# Exploring a nanobody's interface with dynein light chain

The starting design is a nanobody (VHH) modelled against a largely helical surface of dynein light chain. All structures and outcomes here are computed, not measured.

Target sequence: MAASRKAIHYYPLIRHADLCEETKHECVEIIVASCEKFPSNHEAAAKQIKETLDKRCGPSWHCVVGETFALEISYETKNIIYMFLNSNLGVCAWKCS

Starting nanobody: EVQLVESGGGLVKPGGSLRLSCAASGFPFEDYSMAWFRQAPGKEREFVSKIDIFEDTTYADSVKGRFTISRDNAKNSLYLQMNSLRAEDTAVYYCARTSYGYYGEELIWGQGTLVTVSS

In silico complex, binder last:
Amino acid sequence: MAASRKAIHYYPLIRHADLCEETKHECVEIIVASCEKFPSNHEAAAKQIKETLDKRCGPSWHCVVGETFALEISYETKNIIYMFLNSNLGVCAWKCS
Amino acid sequence: EVQLVESGGGLVKPGGSLRLSCAASGFPFEDYSMAWFRQAPGKEREFVSKIDIFEDTTYADSVKGRFTISRDNAKNSLYLQMNSLRAEDTAVYYCARTSYGYYGEELIWGQGTLVTVSS
């Protein structure tokens, strides 16, 4: 991160992650970059996150982006991340066939 | 071990051009955002440009239109094309890997390459 970056600066906070180490950093990078690209279009951010994860980490990923949601799902072990950006934007991504 | 090695610095006259390179090793280069920073004598290190994993780019206002960041994931290399150079561009230029960890932004730096712009 640049010391003087002036664009939207997202502050990520991981709430829950069940991922291998290499996948974890990649997921965080994909999530942050996508939300920075579509700061006002959460659907577009979710679509890019899901599609990028499918391409880089194999299908089938799912993604929800929003300020308020409740979620109960089944997922493949070692394939879920739930994080917040700027303390208010929630992102949950998970893999499930 | 993560290593970033910059090259391509040198002496150039105002209005000239240089192309900086950064060779990366020790990590999956394509999975990380990469950036250039610079530090002029007696000043704080400042942001120059960033390119993310989707190849979307960001530039400091002072270099927009003159500098172009790019990456070659097949060669694990980051580039900075610097055109229309000015005396105020004189600095040590650093390649950086940027990422986010559990406790915020994390940066790893190279050793730097010197760019001198003088008449």
């Amino acid at each position: 991160m640049a010391a003087s970056r002036k664009a939207i600066h997202y502050y990520p906070l991981i709430r829950h992650a069940d991922l291998c180490e290499e996948t974890k950093h990649e997921c965080v990078e994909i999530i942050v970059a996508s939300c920075e690209k579509f700061p006002s279009n959460h659907e577009a951010a979710a679509k890019q996150i899901k599609e990028t994860l499918d391409k880089r980490c194999g299908p089938s990923w799912h993604c929800v982006v929003g300020e308020t949601f409740a979620l109960e799902i089944s997922y493949e072990t070692k394939n879920i991340i739930y994080m917040f950006l700027n303390s208010n934007l929630g992102v949950c991504a998970w893999k499930c066939s | 071990e993560v290593q970033l090695v910059e090259s391509g610095g040198g002496l150039v006259k105002p209005g000239g051009s240089l192309r900086l390179s950064c060779a990366a090793s020790g990590f999956p280069f394509e999975d990380y955002s990469m950036a250039w920073f610079r530090q002029a004598p007696g000043k704080e290190r400042e942001f120059v440009s960033k390119i993310d994993i989707f190849e979307d780019t960001t530039y400091a206002d002072s270099v927009k239109g003159r500098f172009t960041i790019s990456r070659d994931n097949a060669k694990n290399s980051l580039y900075l094309q610097m055109n229309s150079l000015r005396a105020e561009d004189t600095a040590v230029y650093y390649c950086a890997r940027t990422s986010y960890g559990y406790y915020g932004e994390e940066l790893i730096w190279g050793q730097g390459t010197l760019v001198t712009v003088s008449s």

Numbering is sequential along each chain, not by an antibody scheme. In the binder's CDR1, D31 forms a salt bridge with target R56, Y32 rests on target H25, and S33 hydrogen-bonds to target E29. In CDR2, F54 lies against target A33, Q48 and T52, while D56 pairs with target K37. In CDR3, Y100 covers target P12, V28 and V32.

Each candidate carries replacements in the binder and is compared with the baseline, the best design so far.

## 1. S99K/Y100L

The CDR3 pair S99K/Y100L underperforms in silico. Binder S99 originally grazes target E29, and Y100 covers a hydrophobic patch. The candidate cannot be placed reliably, so contacts cannot show which replacement matters.

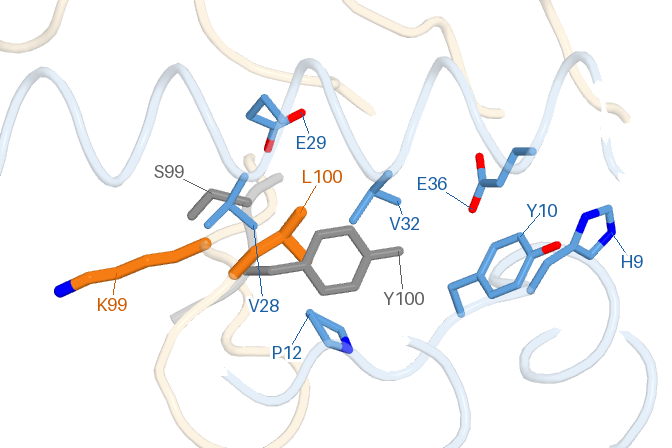
S99K/Y100L near target P12, V28, E29 and V32, with old side chains gray, new ones orange and target residues blue. The close-ups each come from a single predicted structure, whose polar contacts are dashed; the text follows the consensus of the predictions, so the two can differ.

## 2. D52N/Y102D

D52N/Y102D is predicted to bind better and becomes the baseline. In CDR2, N52 only brushes target A33, where D52 sat closely. In CDR3, D102 trades the tyrosine's contact with target I14 for a faint one with K24. These lighter contacts do not explain the gain.

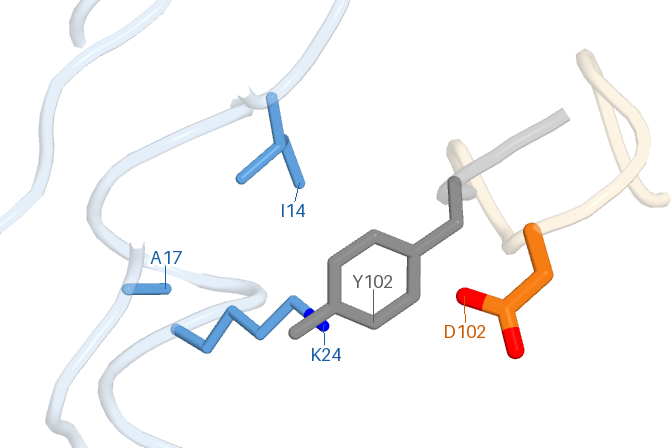
Y102D beside target I14, A17 and K24.

## 3. Y32A/S33R

With Y32A/S33R in CDR1, the candidate ranks lower. Binder R33 turns the hydrogen bond to target E29 into a salt bridge, but A32 loses target H25. The nanobody shifts, breaking D31's backbone hydrogen bond to target H25 and I53's contact with target E29. A new charge pair apparently need not repay the losses around it.

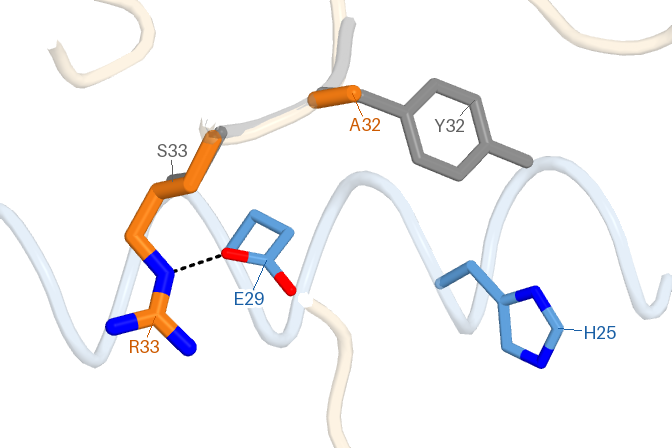
Y32A/S33R with target H25 and E29.

## 4. Y100L

Alone, Y100L is computed to be unfavorable. The binder's tyrosine spans target P12, V28 and V32, whereas leucine reaches only V32 in an altered pose. Covering this patch seems to take a broad side chain as well as a hydrophobic one.

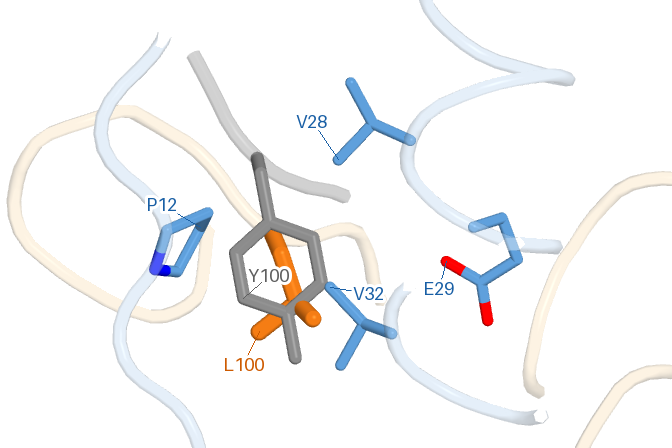
Y100L against target P12, V28, E29 and V32.

## 5. Y32L/F54W

Y32L/F54W is expected to reduce affinity sharply. In the baseline, binder Y32 meets target H25, and F54 nestles among target I30, A33, Q48 and T52. No dependable pose emerges for the candidate. Tryptophan may be too bulky, though losing the CDR1 ring could also matter.

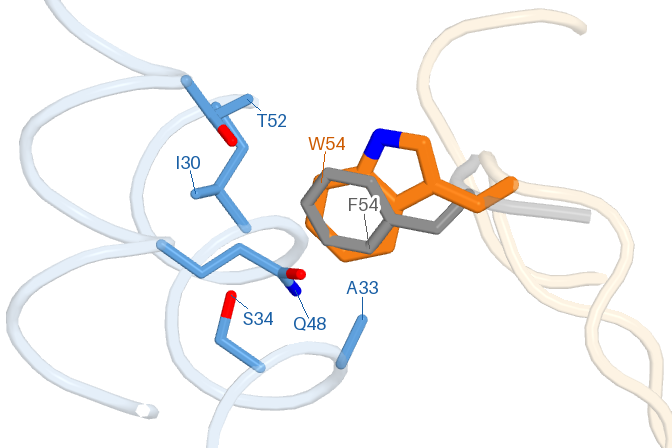
F54W among target I30, A33, Q48 and T52.

## 6. F54N/T98R

The candidate with F54N/T98R ranks far lower. It swaps the CDR2 ring for a small amide and puts a long cation in CDR3, where T98 skims target E29. Its placement is uncertain, so lost aromatic packing is only one plausible cause.

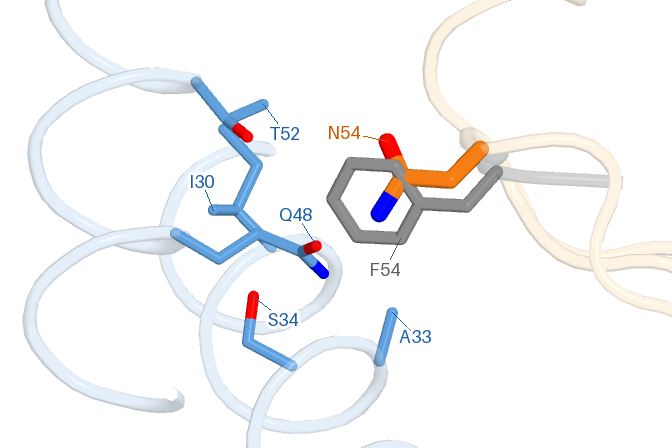
F54N near target I30, A33, Q48 and T52.

## 7. Y100G

Y100G is predicted to bind worse. The nanobody repositions, and its G100 backbone hydrogen-bonds to target E29. That bond apparently cannot make up for a ring lying across target P12, V28 and V32.

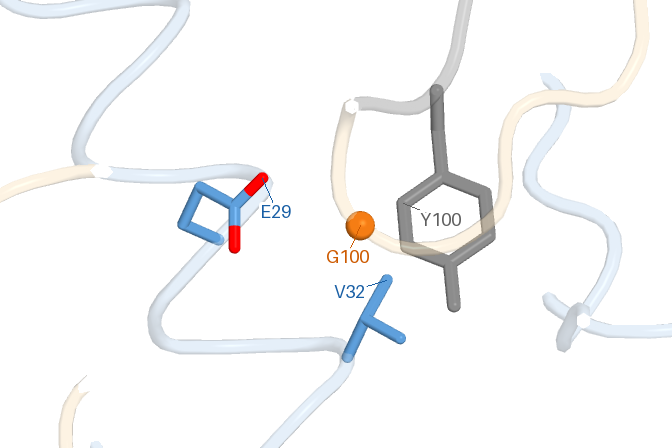
Y100G near target E29 and V32, with the old binder superimposed on the new pose.

## 8. Y32V/Y100S

Together, Y32V/Y100S underperform by a wide margin in silico. The binder gives up one ring on target H25 and another on the hydrophobic patch, and no trustworthy pose results. The smaller side chains probably cover too little surface.

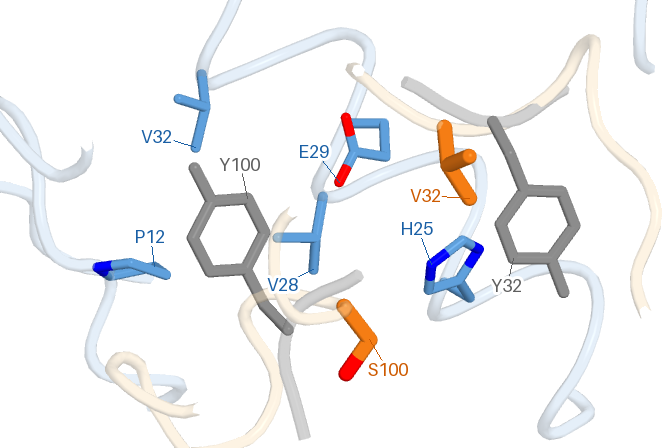
Y32V/Y100S with target P12, H25, V28 and V32.

## 9. N52Y/L107E

N52Y/L107E is computed to be strongly unfavorable. Binder N52 and CDR3's L107 make only glancing contacts, with target A33 and M1 respectively, yet the candidate has no reliable placement. The contacts leave this unexplained, but light contact evidently does not guarantee freedom to change.

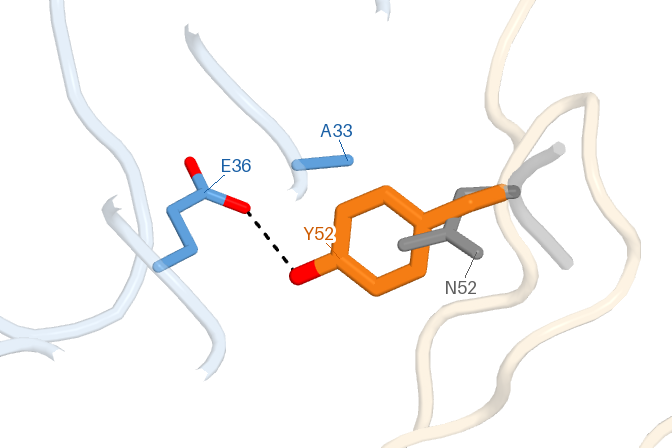
N52Y beside target A33 and E36.

## 10. D56T

The CDR2 replacement D56T outperforms the baseline in silico and is carried forward. Threonine gives up the salt bridge to target K37 but rests against both E36 and K37.

As the pose adjusts, binder K50 gains a salt bridge to target E36, N52 hydrogen-bonds to the backbone of target A33, and the S33 backbone bonds to target E29. Binder D31 loses its contacts with target H25 and E26. Removing a negative charge near target E36 may be what permits this arrangement.

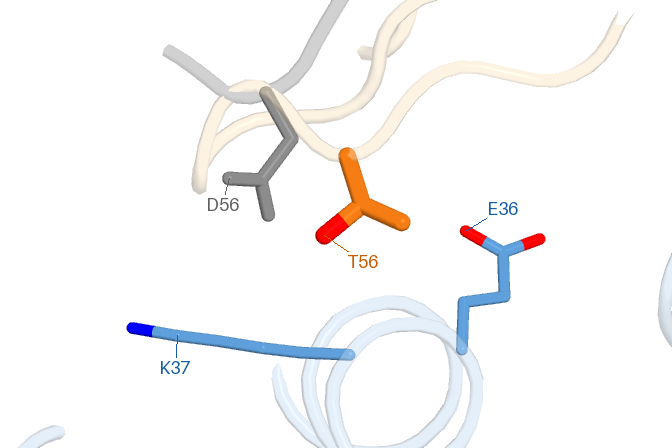
D56T next to target E36 and K37.

## 11. F54S/S99L

F54S/S99L is predicted to bind much worse. Binder F54 now contacts target A33, S34, K37, Q48 and T52, while S99 only brushes target H25. Serine could hardly fill the ring's place, but the candidate's pose is unresolved and leucine may contribute too.

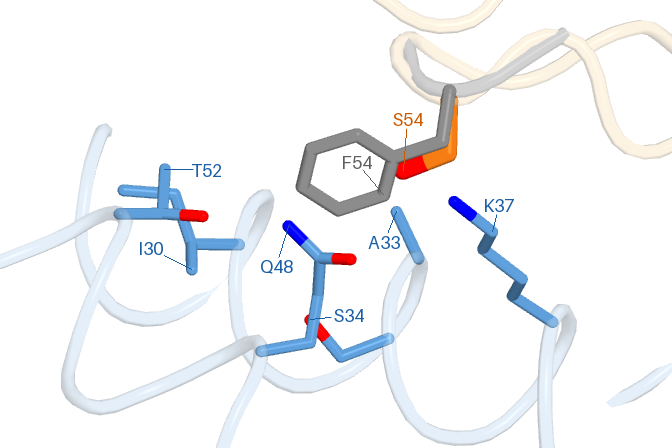
F54S near target A33, S34, K37, Q48 and T52, with the variant overlaid on the earlier pose.

## 12. N52G/Y100F

Combining N52G/Y100F ranks far lower. Binder F100 keeps the contacts with target P12, V28 and V32 and adds a backbone hydrogen bond to E29. G52, however, loses asparagine's hydrogen bonds to target A33 and E36, and binder S33 and I53 lose their hold on target E29. The broken polar network is a likely cause, although neither replacement is tested alone.

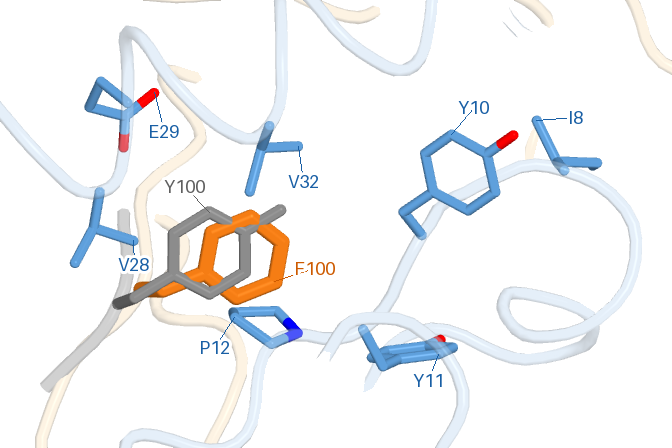
Y100F against target P12, V28, E29 and V32.

## 13. S33K/F54Q

S33K/F54Q is expected to reduce affinity greatly. Binder S33 hydrogen-bonds to target E29 through both backbone and side chain, and F54 supplies broad packing. The candidate finds no convincing pose. Lysine may be too long despite its complementary charge, and glutamine may substitute poorly for a flat ring.

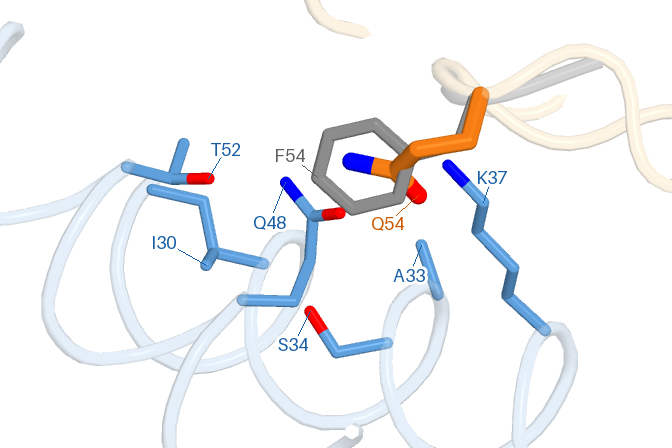
F54Q near target A33, S34, K37, Q48 and T52, with the variant overlaid on the earlier pose.

## 14. D31F/F54Y

D31F/F54Y is expected to enhance affinity, and both replacements join the baseline. Binder Y54 retains the ring's contacts and adds hydrogen bonds to target S34 and T52, as its hydroxyl allows. F31 lies against target R56 in place of the salt bridge. Either change, or both, could account for the gain.

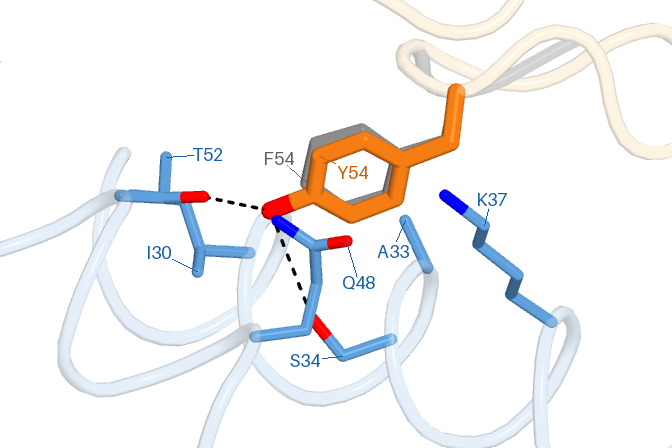
F54Y among target A33, S34, K37, Q48 and T52.

## 15. Y54L/T58S

The CDR2 pair Y54L/T58S underperforms heavily in silico. Leucine still meets target A33, S34 and Q48, but loses K37, T52 and the tyrosine's hydrogen bonds. Binder S58 drops faint contacts with target A7 and H9, and N52 no longer bonds to the backbone of target A33.

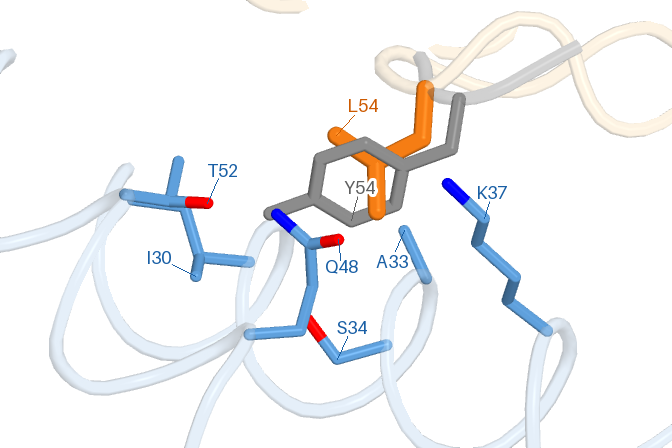
Y54L with target A33, S34, K37, Q48 and T52.

## 16. Y54L

By itself, Y54L ranks far lower. The same contacts vanish at binder positions 54 and 52, and a shifted pose that brings F31 onto target E26 does not compensate. Leucine alone thus suffices for a large predicted loss, probably because it lacks tyrosine's reach and hydroxyl.

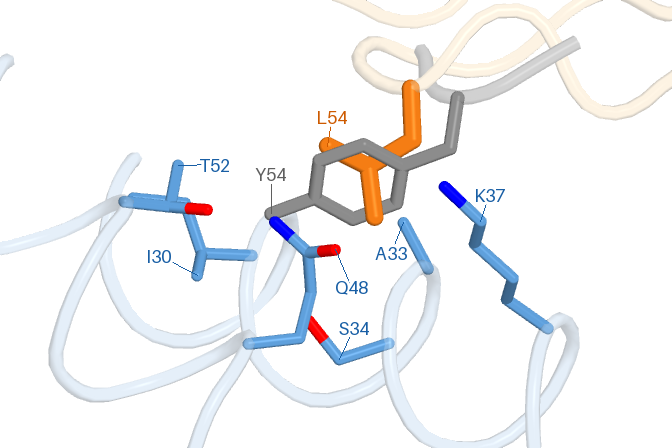
Y54L beside target I30, A33, S34, K37, Q48 and T52.

## What the target wants from a binder

The best design is candidate 14, carrying D31F/D52N/F54Y/D56T/Y102D. It ranks far higher than the start, and its predicted interface is moderately confident.

Final nanobody: EVQLVESGGGLVKPGGSLRLSCAASGFPFEFYSMAWFRQAPGKEREFVSKINIYETTTYADSVKGRFTISRDNAKNSLYLQMNSLRAEDTAVYYCARTSYGDYGEELIWGQGTLVTVSS

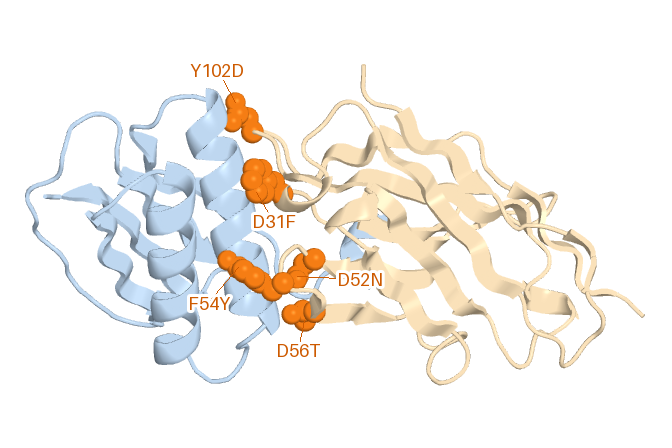
The final complex, with the target pale blue, the binder pale orange and side chains that differ from the start as orange spheres.

The predictions favor two aromatic anchors on the binder. Y54 combines packing around target A33 and Q48 with hydrogen bonds to S34 and T52, while Y100 spreads over target I8, P12, V28 and V32.

Around them, the models favor compact polar residues: binder S33 bonding to target E29, N52 to target A33 and E36, and a neutral T56 beside target E36, which pairs with binder K50. Binder Y32 stays on target H25. F31 on target R56 and D102, now salt-bridged to target K24, belong to the best design, though neither is assessed alone.

The predictions argue against leucine at either anchor and glycine at binder position 100. Less certainly, since the evidence comes from paired replacements, they disfavor tryptophan or nonaromatic polar residues at 54, smaller residues at 32, long cations at 33, and glycine or tyrosine at 52. Overall, they favor broad ring contacts and an intact hydrogen-bond network over any single salt bridge.